The target is a two-component sensor histidine kinase from the Terrabacteria group, possibly a single domain of it: MKKKNNILNLVNEIINDRENEEAIKEFAKTIPSIITMHRAVYEEMKKQKYTEEQSFKFASDYILGQLFIANQNRNKGID

The starting design is a 93-residue, three-helix minibinder: NPPPTAKEKIRNATESAADGAEEKADEPPTEANYTIIRSNYELVIALLRTAVGYHPKLKRKKKRRLMRKPSDLEADINADLAEYEAAVKRAEQ

In silico complex, binder last:
């Protein structure tokens, strides 16, 4: 399971698209909050004695849900 | 050292999730490791899709074309995950 180079090539294609430049700057503003929240949820789950994989899955699912909600709001023109 | 650029923030987050999946993929196949690998790849795909979909002005045809590439990657990842899950079941016998 070695997908890293393919993933990085694709992310570079998306972030270097000139028509996407303003969107990339705007999305990038959310990245620190995403990372902080993922860590905070993960660490709280571990404090509550959940397993490593339970804690990681829950924290990750939380972030996935937030991204889904934000994408729906942008498509509605509420941004 | 200068702070990361907008591009670097997105790339670094995606790379971190990809690294998390690949590090666990090198470990013995267990249900716990499968859960972590899958979650990391779901984050990768979500980040890529969000980056494409964030721009309200991107033309609909171009957005659809760019979105196919994360979808093709997701299909390839899901095939590998299915093989990994089969390996988990074999190890449990």
């Amino acid at each position: 399971m070695k997908k890293k180079n393919n993933i990085l090539n694709l992310v570079n294609e998306i972030i270097n698209d000139r028509e996407n430049e303003e969107a990339i700057k705007e999305f990038a503003k959310t990245i620190p909050s995403i990372i902080t929240m993922h860590r905070a949820v993960y660490e709280e789950m571990k404090k509550q004695k959940y397993t490593e994989e339970q804690s990681f899955k829950f924290a990750s699912d939380y972030i996935l849900g937030q991204l889904f909600i934000a994408n729906q709001n942008r498509n509605k023109g509420i941004d | 050292n200068p702070p990361p650029t907008a591009k670097e923030k997105i790339r670094n987050a995606t790379e971190s999730a990809a690294d998390g999946a690949e590090e666990k993929a090198d470990e013995p196949p267990t249900e716990a490791n499968y859960t972590i690998i899958r979650s990391n790849y779901e984050l990768v795909i979500a980040l890529l899709r969000t980056a494409v979909g964030y721009h309200p002005k991107l033309k609909r045809k171009k957005k659809r074309r760019l979105m196919r590439k994360p979808s093709d990657l997701e299909a390839d990842i899901n095939a590998d995950l299915a093989e990994y899950e089969a390996a988990v079941k074999r190890a449990e016998q």

The site is mostly helical. The target offers nonpolar surface from I7 to I15, at F27 and I31, and at F56, I63 and L64, alongside charged residues such as K3, K4, E13, D17 and E19. Every structure and binding outcome here is computed, not measured.

## Trial 1

Q: Would K7S, K9R, A46L and K62E together likely compromise the binder's hold on the target?

A: Yes, the predicted hold is far weaker. Binder K7 originally hydrogen-bonds to target N16, K9 rests against target A28 and I31, and A46 grazes target L64 and L67. K62E puts an acid where lysine paired with target D17 and E19, plausibly causing repulsion. The variant cannot be placed reliably, however, and no mutation can be singled out.

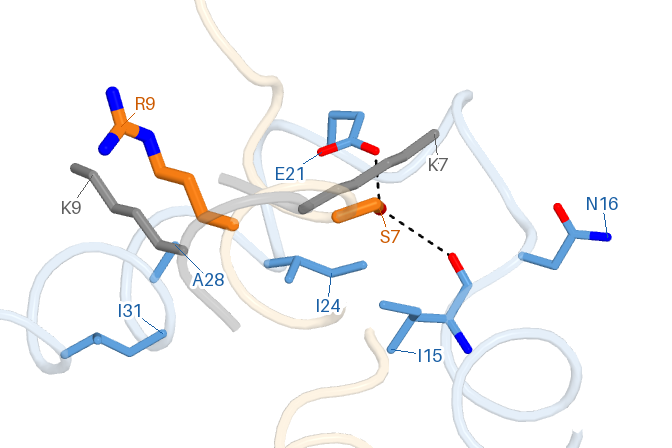
K7S and K9R, with old side chains gray, new ones orange, and target residues including I15, N16, A28 and I31 blue. The close-ups each come from a single predicted structure, whose polar contacts are dashed; a bond that most other predictions lack is treated as absent in the text.

## Trial 2

Q: How does N40D stack up against the running best?

A: Far behind in predicted binding, with no dependable bound structure. In helix 2, binder N40 lies against target F56. Aspartate is similar in size but charged, so the likely cost is stripping water from a charge beside an aromatic ring.

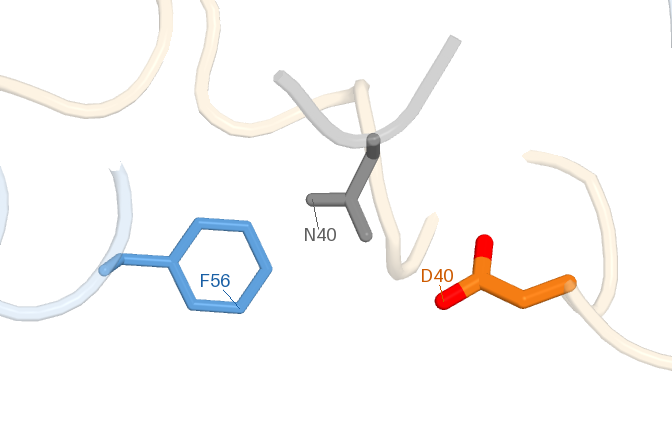
N40D, overlaid on the earlier pose, with target F56.

## Trial 3

Q: With T35R, L47F, G53R and L66A, does the binder hold on as well as before?

A: No, it is predicted to hold far less well. Binder T35 originally meets target E53 and K57, while the other three only brush the target. Three positions grow and might crowd the interface, but the new contacts are too uncertain to tell.

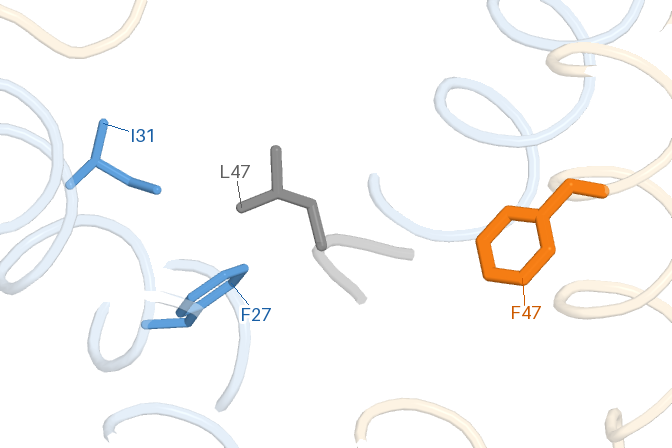
L47F, overlaid on the earlier pose, with target F27 and I31.

## Trial 4

Q: Is a variant with K9G, T35S, A46L and G53A worth synthesizing for tighter binding?

A: No, it is expected to bind far worse, and its placement is unresolved. Glycine removes the side chain touching target A28 and I31 and may loosen binder helix 1. A46L, near target L64 and L67, features in a second large loss, though again in company.

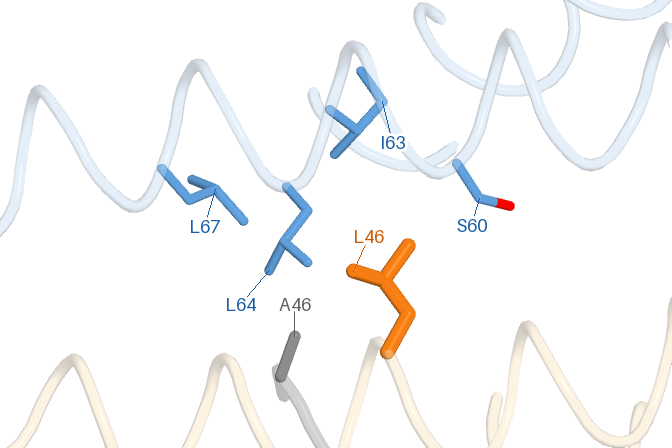
A46L with target S60, I63, L64 and L67.

## Trial 5

Q: Does T50I make the association less stable?

A: Yes, much less stable in the prediction. Isoleucine keeps threonine's contact with target F27 and also reaches target L67 and N71, but binder L43 loses target S60 and I63, and binder Y54 loses target A23. The larger, nonpolar side chain may shift helix 2, trading local gains for losses elsewhere.

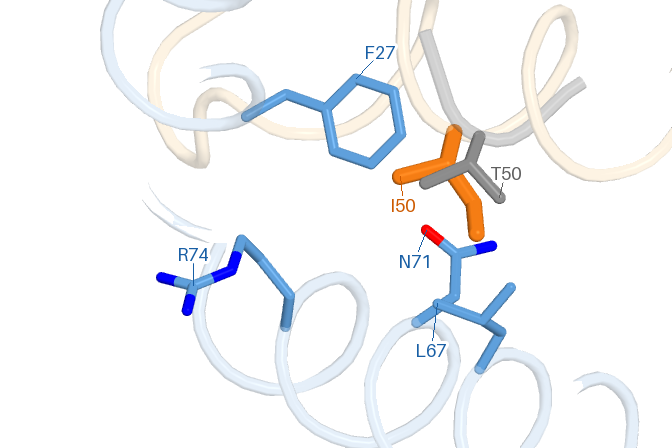
T50I with target F27, L67, N71 and R74.

## Trial 6

Q: Does G53S leave the target bound more firmly than the running best does?

A: Yes, predicted binding is firmer, and G53S is carried forward. Glycine, near the end of helix 2, scarcely reaches target R74, whereas serine hydrogen-bonds to both target N71 and R74. These bonds apparently outweigh losing binder A51's backbone hydrogen bond to target N20 and binder L73's contact with target L10.

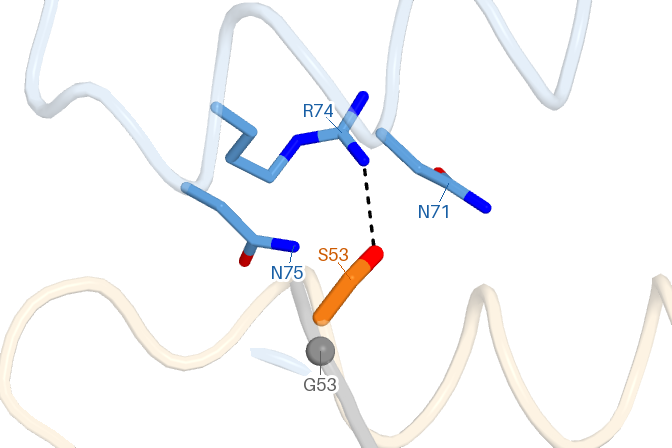
G53S with target N71, R74 and N75.

## Trial 7

Q: Would L66Y likely compromise the binder's hold?

A: Yes, the modelled hold weakens greatly. Leucine in helix 3 skims target D17, while tyrosine finds no steady target partner. Elsewhere, binder K7, E15 and I37 lose interactions with target N16, K4 and M1, respectively. The ring may disturb the binder's seating, though local contacts do not explain the loss.

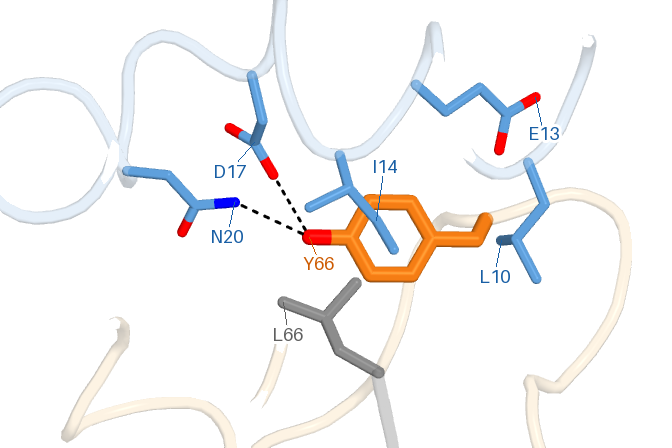
L66Y, with the old binder overlaid on the new pose, and target E13, I14 and D17.

## Trial 8

Q: How do A18N, R49S, T50F and Y54K together compare with the running best?

A: Far behind in computed binding, without a trustworthy pose. In the running best, binder T50 hydrogen-bonds to target N71, and binder Y54 lies across target A23, E26 and F27 while bonding to R74. Losing that hydroxyl and ring could matter, as could placing polar asparagine against target I7.

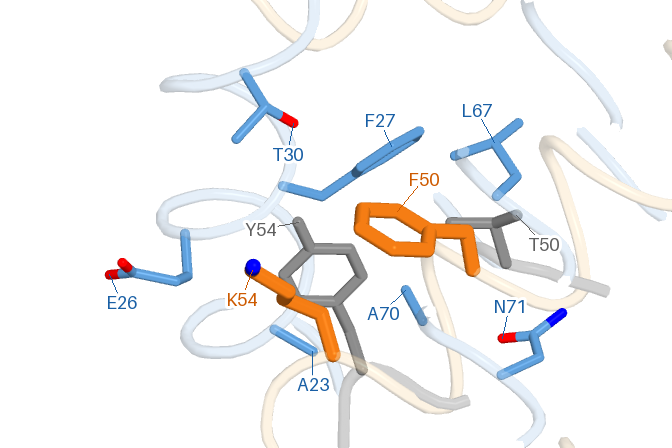
Y54K and T50F with target A23, E26, F27 and N71.

## Trial 9

Q: Does the L48F variant hold on as well as before?

A: No, it is predicted to hold less well. Leucine in helix 2 fits against target L10, V11 and I14. Phenylalanine misses V11, and binder Y41 loses target I7, suggesting that this aliphatic patch suits a branched side chain better than a flat ring.

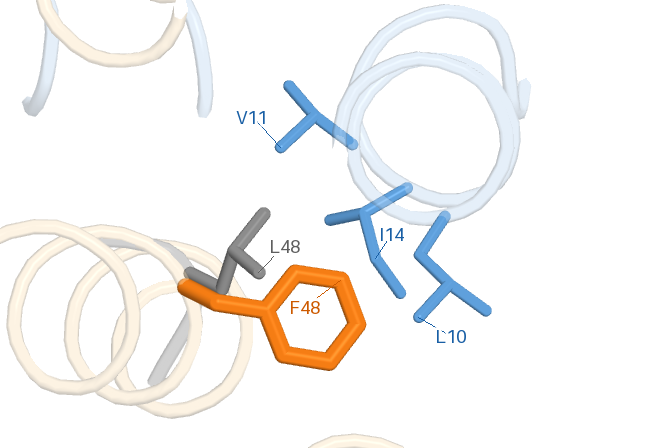
L48F with target L10, V11 and I14.

## Trial 10

Q: Is E22Q worth synthesizing for tighter binding?

A: Probably not; predicted binding is about unchanged, so it is not kept. Binder E22 in helix 1 hydrogen-bonds to the backbone of target K3 and K4, whereas glutamine only grazes target M1 and K4. Those bonds seem to contribute little.

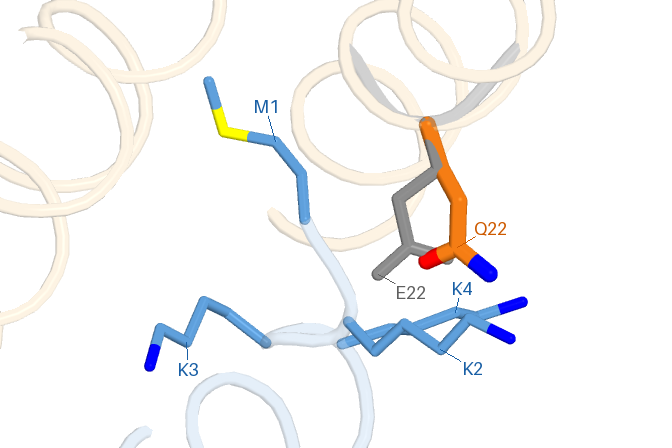
E22Q with target M1, K2, K3 and K4.

## Trial 11

Q: Do A18M, L43E, S53R and L81A make the association less stable?

A: Yes, computed stability falls sharply, and no reliable arrangement emerges. L43E brings charge where leucine met target I63 and L64, and S53R replaces the serine bonded to target N71 and R74. Both are plausible causes, inseparable from the other mutations beside target I7 and M1.

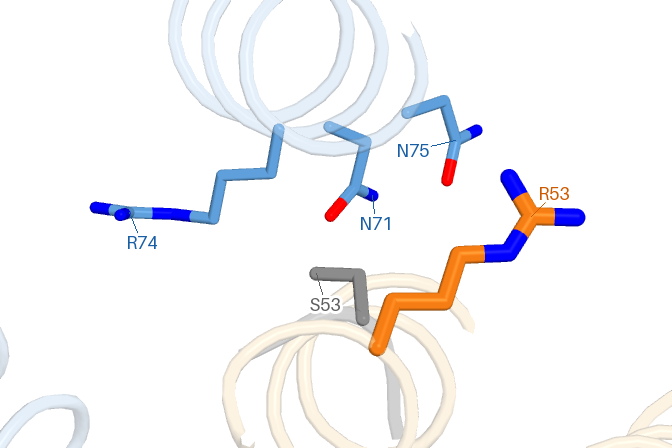
S53R with target N71, R74 and N75.

## Trial 12

Q: Do T14I, I37T, H55L and L66F leave the target bound more firmly?

A: No, far less firmly, by prediction. Beforehand, binder I37 touches target M1, binder H55 touches target N20 and A23, and the other two make only glancing contact. With the variant's position uncertain, contacts cannot identify the cause.

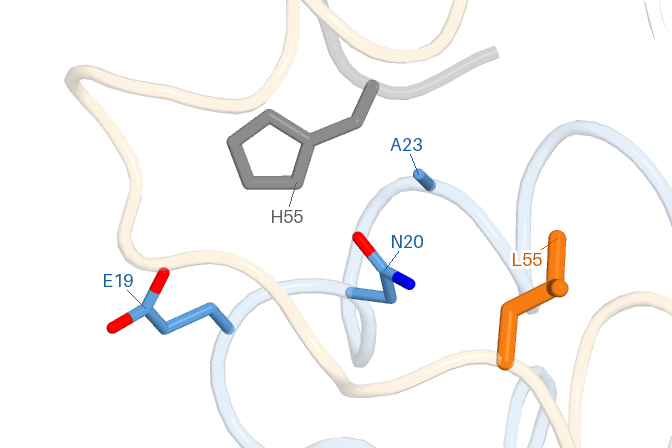
H55L, overlaid on the earlier pose, with target E19, N20 and A23.

## Trial 13

Q: Would S39L, E42K, A51V and H55L likely compromise the hold?

A: Yes, a large loss is predicted, with no credible pose. E42K might have relieved repulsion from target D61, but any benefit is hidden. Binder S39 and A51 are small residues against target F56 and F27, respectively, so enlarging them may cause crowding.

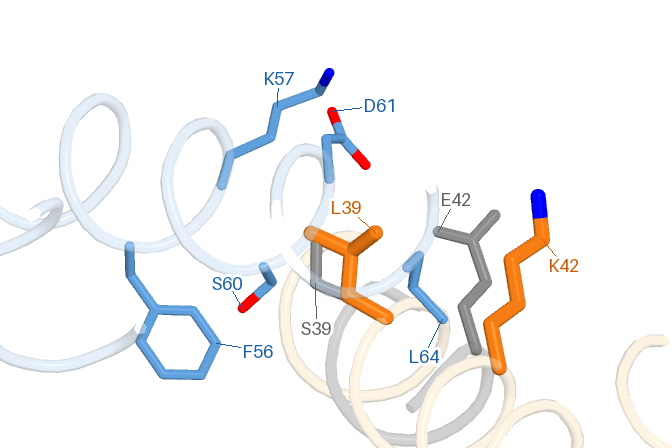
S39L and E42K with target F56, D61 and L64.

## Trial 14

Q: How does a variant with K9M, E15D, Y41H and L66I stack up against the running best?

A: Far behind in modelled binding, and its contacts are undetermined. Shortening binder E15 could strain its salt bridge with target K4, and histidine may cover target M1, K3 and I7 less well than tyrosine. Neither effect is isolated.

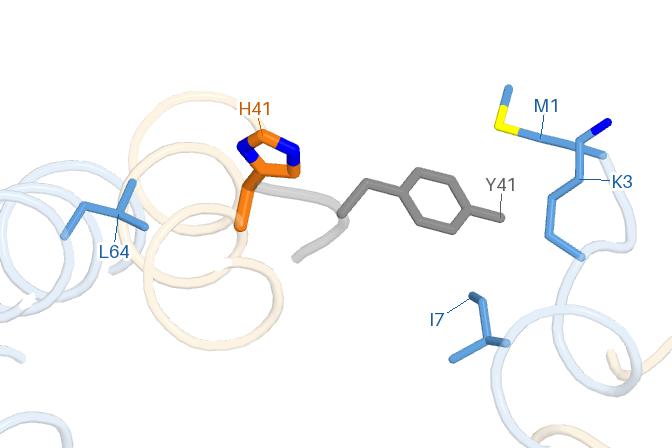
Y41H, overlaid on the earlier pose, with target M1, K3 and I7.

## Trial 15

Q: Does the I10V variant hold on as well as before?

A: Yes, about as well in the prediction, and the running best stands. Valine in helix 1 keeps target I15, F27 and A28 but no longer reaches I24 or I31. The remaining nonpolar contact appears sufficient.

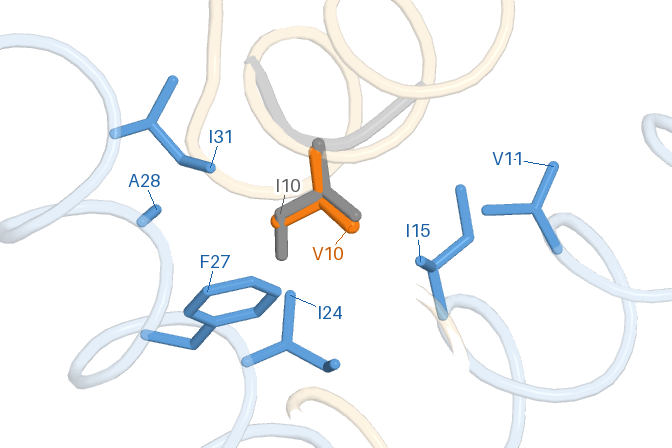
I10V with target I15, I24, F27, A28 and I31.

## Trial 16

Q: Is H55L alone worth synthesizing for tighter binding?

A: Probably not; computed binding is roughly level, so the running best stays. This loop residue keeps target N20 and exchanges target A23 for I24, with gains and losses elsewhere. H55L by itself therefore does not account for trials 12 and 13.

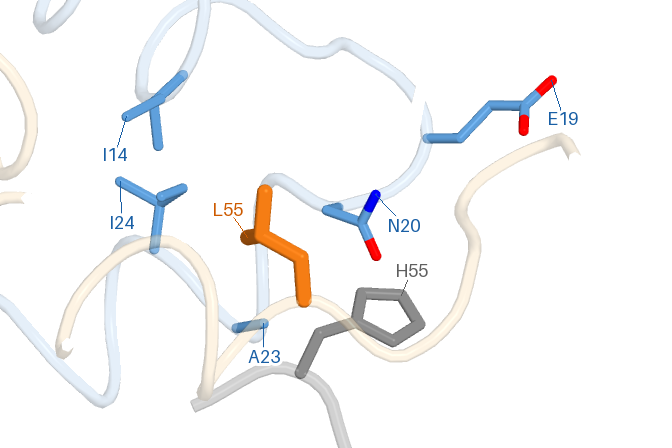
H55L with target N20, A23 and I24.

## Trial 17

Q: Do H55L, K59L, S71D and E85R make the association less stable?

A: No, it is predicted to be more stable, and all four are carried forward. Binder L55 touches target N20, and L59 rests against target E19, where lysine had no steady contact. Binder positions 71 and 85 in helix 3 still lack lasting target partners. Binder R11 and T14 gain target V11, although hydrogen bonds to target N12 and N16 disappear. Better packing may explain the gain, but no single mutation earns the credit.

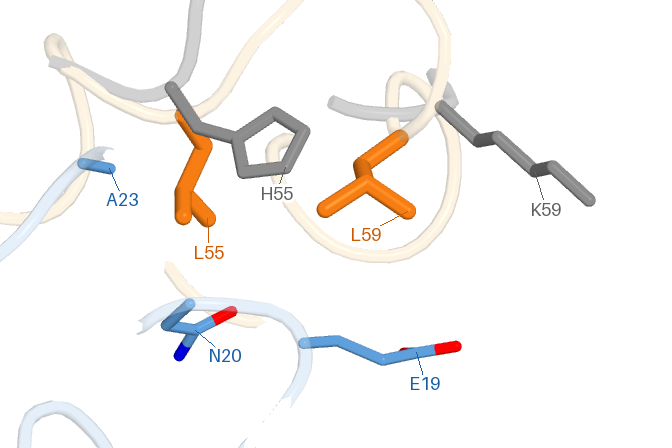
H55L and K59L with target E19, N20 and A23.

## Trial 18

Q: Does P70V leave the target bound more firmly than the running best does?

A: No, about as firmly in the model, and it is not kept. Proline in helix 3 sits against target L10, which valine hardly reaches. New contacts from binder L66 to target E13 and binder I77 to target K3 may compensate.

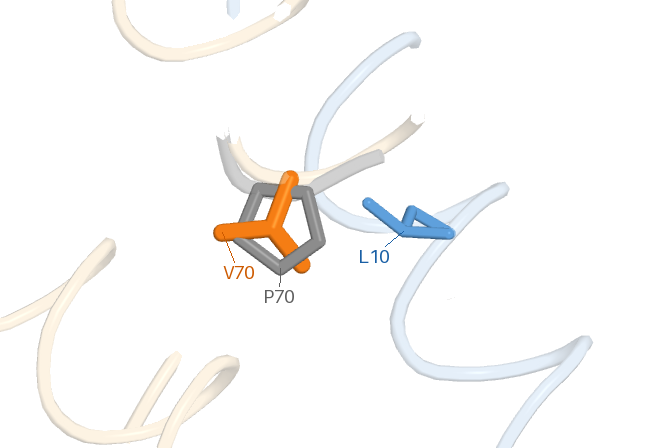
P70V with target L10.

## What the target wants

The best design overall comes from trial 17 and carries G53S, H55L, K59L, S71D and E85R: NPPPTAKEKIRNATESAADGAEEKADEPPTEANYTIIRSNYELVIALLRTAVSYLPKLLRKKKRRLMRKPDDLEADINADLAEYRAAVKRAEQ

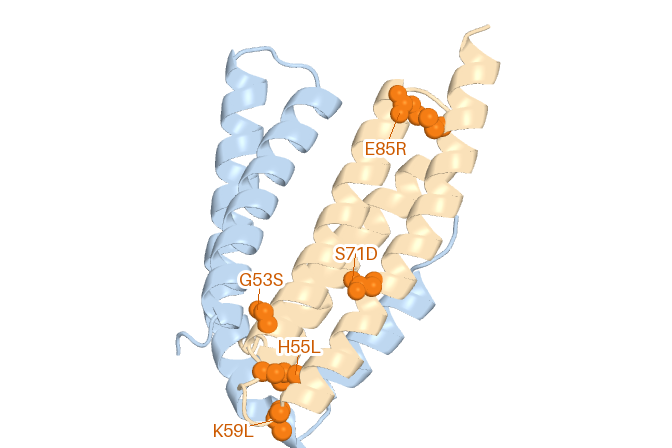
The final complex, with the target pale blue, the binder pale orange, and side chains differing from the start as orange spheres.

The predictions favor small hydroxyl side chains facing target N71 and R74: serine at binder 53, the only gain traced to one mutation, and threonine over isoleucine at 50. They also favor neutral N40 against target F56, leucine over phenylalanine at 48 against target L10 and V11, and leucine over tyrosine at 66. Loop leucines at 55 and 59 are favored as part of a set with D71 and R85.

Binder I10, Y41, L43 and Y54 supply broad packing, and salt bridges reach target K3, K4, E13, D17 and E19, though most of these contacts are not tested singly. Binder positions 10, 22, 55 and 70 tolerate the single mutations tried. The predictions argue against negative charge at 40 and extra bulk at 48, 50 and 66.